Designing a minibinder against XisI

The target is the bacterial XisI protein.

Target sequence: MDKLESYRCCIQTLLEKYAQSKFLNNEAENQLFFDPIRNHYQLMRVGWKDLERIYYTVLHFDIKDGKIWLQHNATDVDVGQELMEMGVAQEDIVLGLHPAYKRPYTGYGIA

Starting minibinder: SRKAAIARFLNSREGRRIDEEVERIKQNFGYMSDEEKEEAKERYYRELVRLYPDDEDLAREILDILFAGQ

Predicted complex (target, then binder):
């Protein structure tokens, strides 16, 4: 399995894990969106709590130029560490949710 | 260490929220007075001190990173 395919598998496995979260009632559902051709991967939470709209991205990853870009993270977890535990190189994780000048401070890759 | 603390902030849920808010404000700096800019920085300084009540120097350094170039 080449590196790109390995990273696709890591992202999908991680997102499937978070999609199994049982913190949601019948008020919302977890929706997975995988585009392995364009390398866009996200998990959304969608629903209603009474009159409150539940509609937000939980996690959004892209693969760009052989690196995993974390574009959004609504969890309380540093998910980059979980990717590293699955074998992703630290320098291949880019926190796209920060502007470029802040990325050297994160300990992850810069792009 | 200081470097590790900054990384923990940027990689945390609260750090991500504050970063997004600050970047949105910075996009509008061209339309803000000097007084309005300082009020925004003071507001976020207070939030950072709340997160790091025993290390105001760290709170100040993080603030400077968030508002760099402004």
């Amino acid at each position: 399995m080449d590196k790109l395919e390995s990273y696709r598998c890591c992202i999908q496995t991680l997102l499937e894990k978070y999609a199994q979260s049982k913190f949601l009632n019948n008020e919302a559902e977890n929706q997975l969106f995988f585009d392995p051709i364009r390398n866009h991967y996200q998990l959304m939470r969608v629903g209603w709590k009474d009159l409150e709209r539940i509609y937000y991205t939980v996690l959004h990853f892209d693969i760009k130029d052989g690196k995993i870009w974390l574009q959004h993270n609504a969890t309380d977890v540093d998910v980059g560490q979980e990717l590293m535990e699955m074998g992703v190189a630290q320098e291949d994780i880019v926190l796209g949710l920060h502007p470029a000048y802040k990325r050297p401070y994160t300990g992850y890759g810069i792009a | 260490s200081r470097k590790a603390a900054i990384a923990r902030f940027l990689n945390s849920r609260e750090g991500r929220r504050i970063d997004e808010e600050v970047e949105r404000i910075k996009q509008n700096f061209g339309y803000m007075s000097d007084e309005e800019k300082e009020e925004a920085k003071e507001r976020y300084y207070r939030e950072l001190v709340r997160l790091y009540p025993d290390d105001e120097d760290l709170a100040r350094e993080i603030l400077d990173i968030l508002f760099a170039g402004q």

Every structure and binding outcome here is a prediction drawn from a modeled interface, not a measurement.

The first candidate combines R16E and K26R, and it is expected to be a much weaker binder than the starting design. The binder's Arg16, in helix 2, had hydrogen bonded to the backbone of the target's Asn73 and Thr75, while Lys26 bonded to the target's Tyr101. Now no reliable binding arrangement emerges. Glutamate cannot donate hydrogen bonds as arginine does, but either substitution could be responsible, and both are dropped.

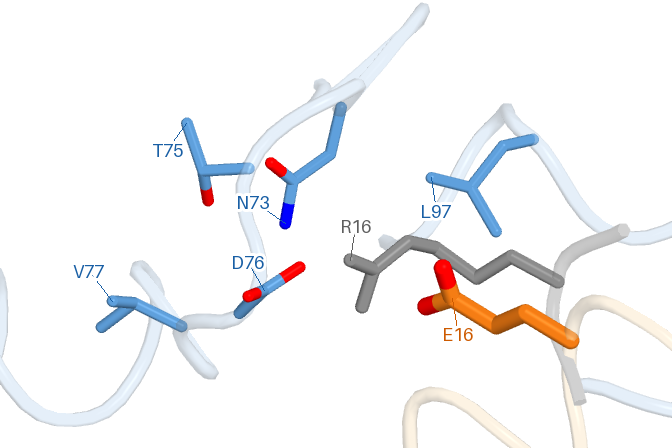
R16E near the target's Asn73, Thr75 and Asp76, with the old side chain in gray, the new one in orange and target residues in blue. Only one of the repeated predictions is pictured each time, with dashes for its possible hydrogen bonds; the text goes by what most predictions agree on, which may be fewer bonds.

Next comes L10I in helix 1, and the predicted effect is positive. Leucine lay against the target's His98, Tyr105 and Thr106, with a backbone hydrogen bond to His98. Isoleucine keeps only the packing against His98 and Thr106, and the binder's Ala7 and Arg16 also lose some packing, so the contacts do not explain the gain. This becomes the best design so far.

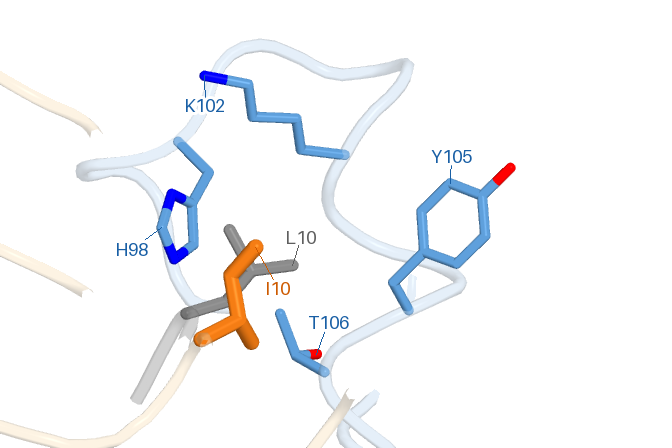
L10I beside the target's His98, Tyr105 and Thr106.

Pairing D19P with I65A has a strongly negative predicted effect. The binder's Asp19 had formed a salt bridge with the target's Lys102 and a hydrogen bond to His98, and Ile65 in helix 4 had rested against the target's Tyr105. Proline removes the charge and tends to break helices, while alanine offers little hydrophobic surface. Either could explain why the complex no longer models convincingly, and neither is kept.

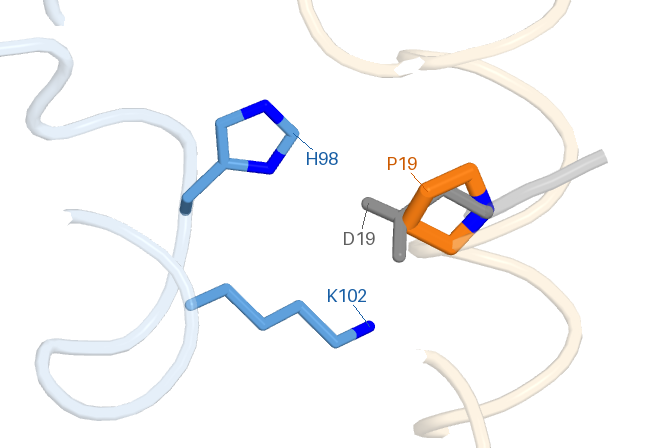
D19P with the target's His98 and Lys102.

With L66V, the candidate is expected to bind far more weakly than the best design so far. This helix 4 residue makes a backbone hydrogen bond to the target's Tyr101 both before and after, so the contacts leave the drop unexplained. Valine is shorter and less suited to helices, and may support this end of the binder poorly. Leu66 stays.

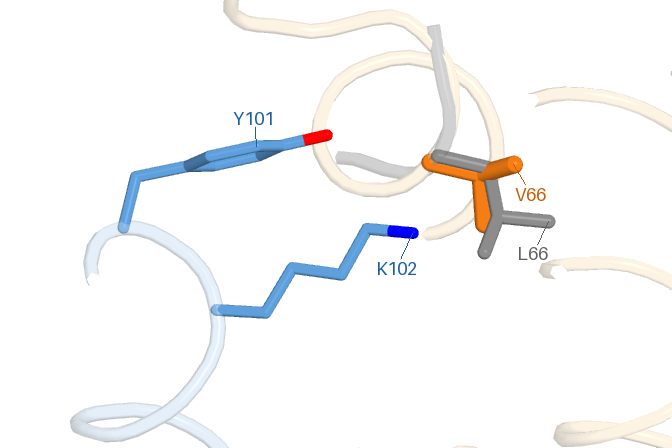
L66V near the target's Tyr101 and Lys102.

The predicted effect of E23W, in helix 2, is sharply negative. Glutamate had formed a salt bridge with the target's Lys102, whereas the bulky, uncharged tryptophan finds no lasting partner. Hydrogen bonds from the binder's Arg16 to Asn73 and from its Leu66 to Tyr101 also disappear. The charge pair appears to help seat the whole binder, and Glu23 remains.

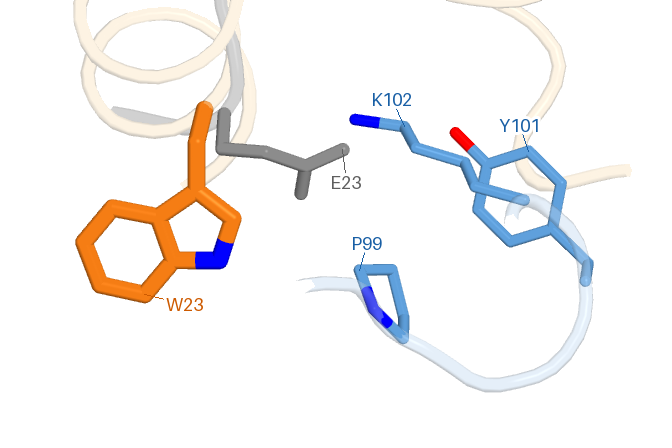
E23W beside the target's Pro99, Tyr101 and Lys102.

R16V yields a candidate that is expected to be a far weaker binder. Valine cannot replace arginine's hydrogen bonds to the backbone of the target's Asn73 and Thr75, and the model finds no dependable placement for the binder. In this design no other residue supplies those bonds, which may be why the loss is so costly. The substitution is discarded.

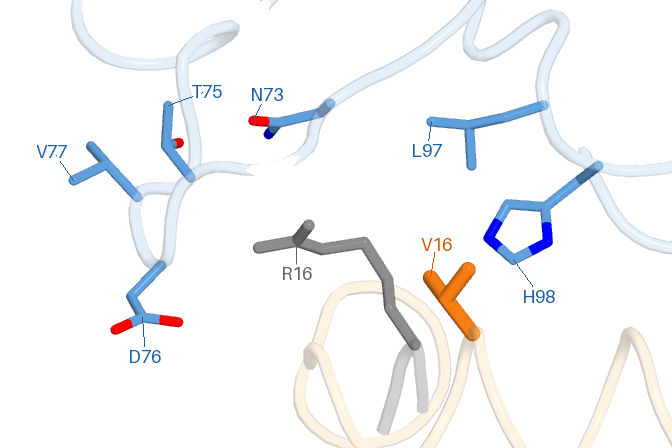
R16V with the target's Asn73, Thr75, Asp76 and Val77.

For E23R, the predicted effect is large and negative. The salt bridge to the target's Lys102 gives way to two positive charges sitting close together. Attraction has probably become repulsion, so the glutamate is retained.

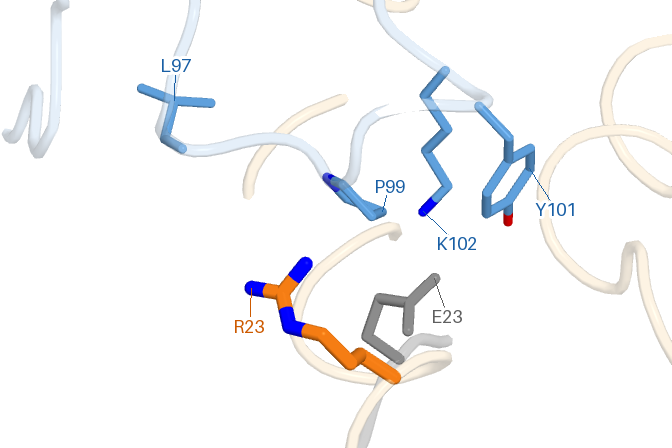
E23R near the target's Pro99, Tyr101 and Lys102.

The E23P candidate is expected to be a much weaker binder, with no trustworthy bound structure. Proline removes the salt bridge to the target's Lys102, may distort helix 2, and is not kept. Three very different replacements now point to a need for negative charge here.

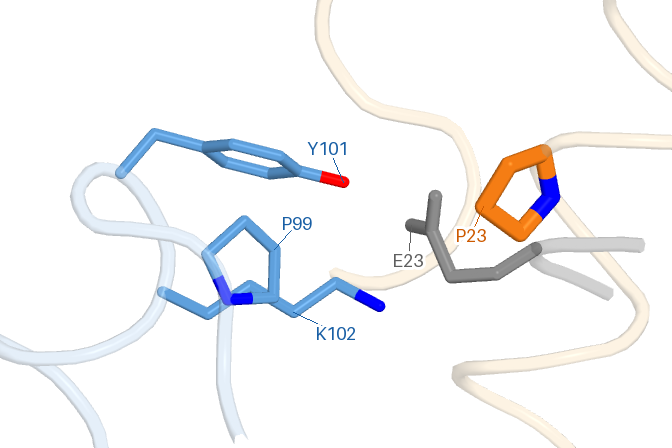
E23P alongside the target's Pro99, Tyr101 and Lys102.

E20R and A68G arrive together, and the result is expected to be a stronger binder. Position 20 in helix 2 has no persistent target contact as either glutamate or arginine. In the binder's closing loop, Ala68 had leaned against the target's Tyr101, and Gly68 instead makes a backbone hydrogen bond to it. Glycine's flexibility may permit that bond, though the gain cannot be assigned to one substitution. Both enter the best design so far.

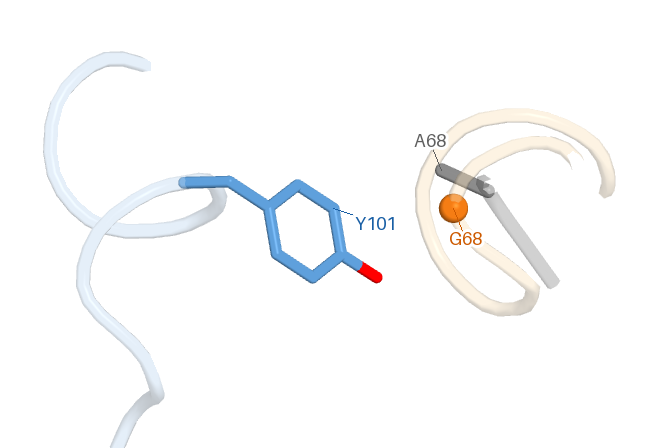
A68G next to the target's Tyr101.

R43Y has an essentially neutral predicted effect. Neither side chain at this helix 3 position engages the target in a lasting way, which fits the lack of change. Arg43 is left in place.

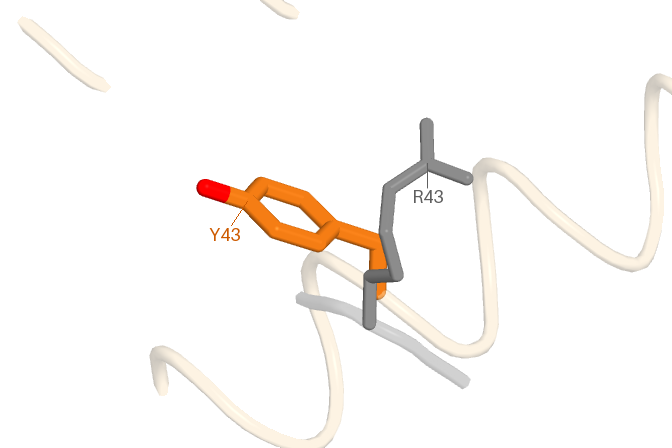
R43Y, with no target residue close enough to be drawn.

L66V is now tried in the design carrying Arg20 and Gly68, and the predicted effect is again strongly negative. Its backbone hydrogen bond to the target's Tyr101 survives, and the binder's Lys26 even moves away from the like-charged Lys102, so the contacts still offer no explanation. Leucine stays, favored in both backgrounds.

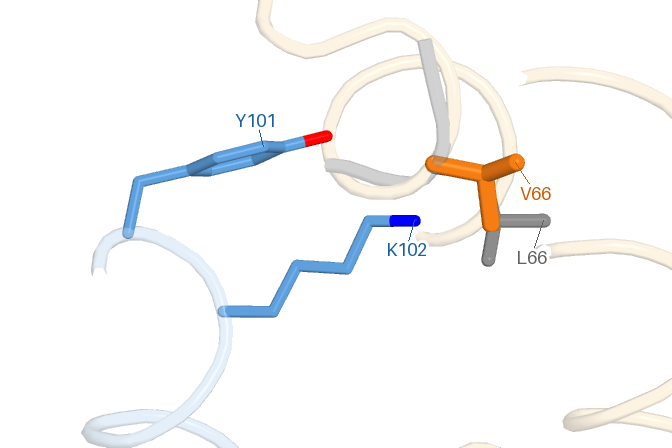
L66V with the target's Tyr101 and Lys102.

A candidate carrying N11Q and K26Y is expected to be a far weaker binder. In helix 1, Asn11 had hydrogen bonded to the backbone of the target's Thr106. The longer glutamine bonds to the Tyr105 backbone instead and touches Thr106 and Gly107, while the binder's Tyr26 loses lysine's bond to Tyr101. The binder shifts, gaining some contacts but giving up its Arg13 salt bridge to Asp76 and its Arg16 bond to Thr75. Either substitution could drive the shift, and both are set aside.

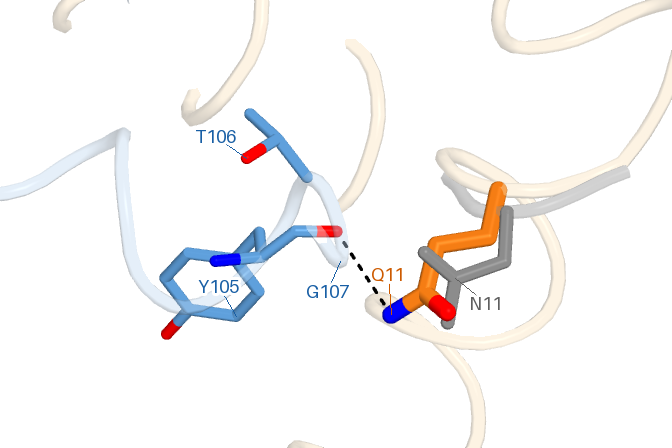
N11Q near the target's Tyr105, Thr106 and Gly107, with the old binder laid onto the new pose.

With R16M, the predicted effect is positive. Methionine settles against the target's Asp76 and Val77, and the binder's Arg20, one helical turn away, takes over the hydrogen bonds to the Asn73 and Thr75 backbone. The design thus seems to gain packing while keeping its polar anchor. That handover was unavailable to the valine and glutamate candidates, which still had Glu20, though methionine's longer, flexible side chain may matter too. This is the new best design so far.

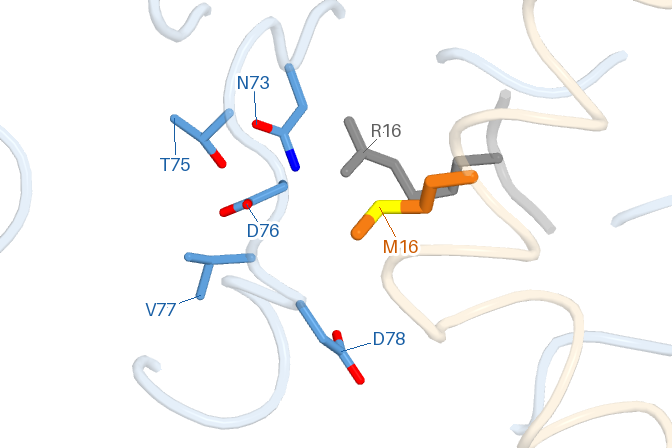
R16M beside the target's Asn73, Thr75, Asp76 and Val77.

Combining I10L with Y44F leaves predicted binding about the same. Ile10, which by now touches only the target's Tyr105, gives way to a leucine that also reaches Thr106. Position 44 in helix 3 has no stable target contact either way. Unless the substitutions offset each other, isoleucine's earlier advantage does not carry over to this background. Neither is adopted.

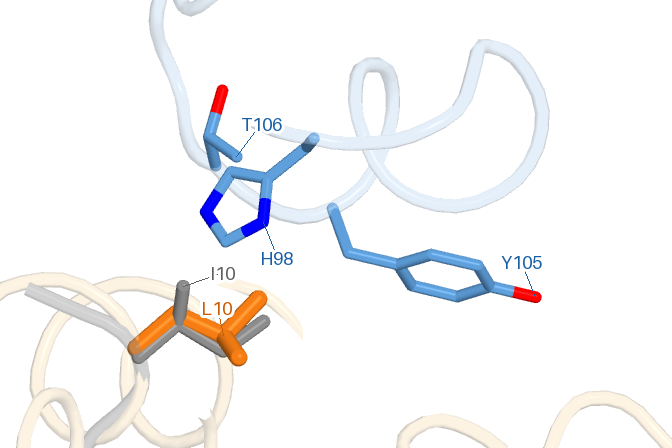
I10L with the target's His98, Tyr105 and Thr106.

The R13A candidate is expected to be neither a stronger nor a weaker binder. Alanine at this helix 2 position still touches the target's Asp76 but cannot form arginine's salt bridge with it. That charge pair appears dispensable, although with nothing gained, Arg13 stays.

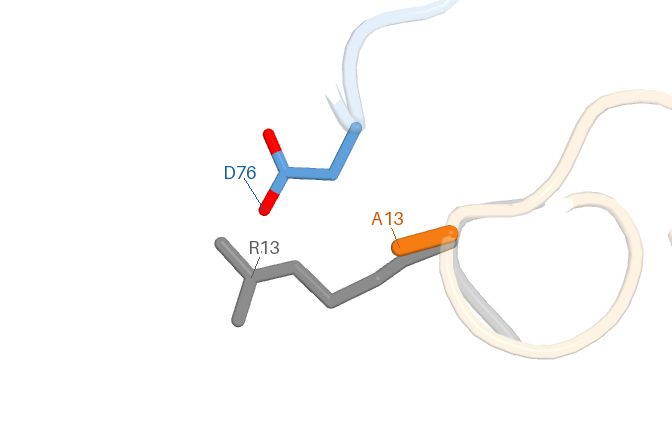
R13A next to the target's Asp76.

R20N together with I65V is expected to give a weaker binder. The short asparagine loses Arg20's hydrogen bonds to the backbone of the target's Asn73 and Thr75, while Val65 preserves isoleucine's backbone bond to Tyr101 and its contact with Tyr105. The lost bonds are the likelier cause, though the smaller valine may contribute. Both substitutions are dropped.

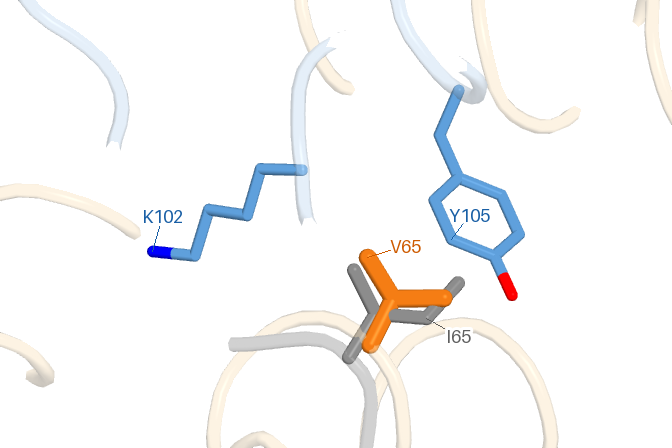
I65V near the target's Lys102 and Tyr105.

The best design overall carries L10I, R16M, E20R and A68G. It is expected to be a much stronger binder than the starting design, and its interface is modeled with confidence.

Final sequence: SRKAAIARFINSREGMRIDREVERIKQNFGYMSDEEKEEAKERYYRELVRLYPDDEDLAREILDILFGGQ

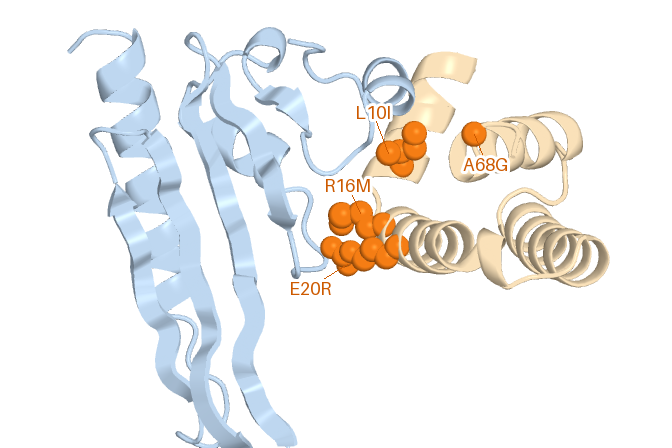
The final complex, with the target in pale blue, the binder in pale orange and the side chains that differ from the start as orange spheres.

Against XisI, the predictions favor a binder whose helix 2 offers a long hydrogen bond donor to the backbone of the target's Asn73 and Thr75. The best arrangement found uses Arg20 for this, with Met16 lying against Asp76 and Val77. The target's Lys102 calls for negative charge, most clearly from the binder's Glu23, with Asp19 alongside. The target's Tyr105 is met by hydrophobic side chains at binder positions 6, 10 and 65, with isoleucine or leucine apparently suitable at 10. Its Tyr101 bonds to the binder's Lys26 and to the backbone at 65, 66 and 68, while the binder's Asn11 bonds to the Thr106 backbone.

The predictions disfavor tryptophan, arginine or proline at binder position 23, valine at 66, and removing Arg16 without another donor to take its place. Asn11, Asp19, Lys26 and Ile65 seem worth keeping, although each was changed only alongside another residue. Positions 13 and 43, and probably 44, appear to leave more room for variation.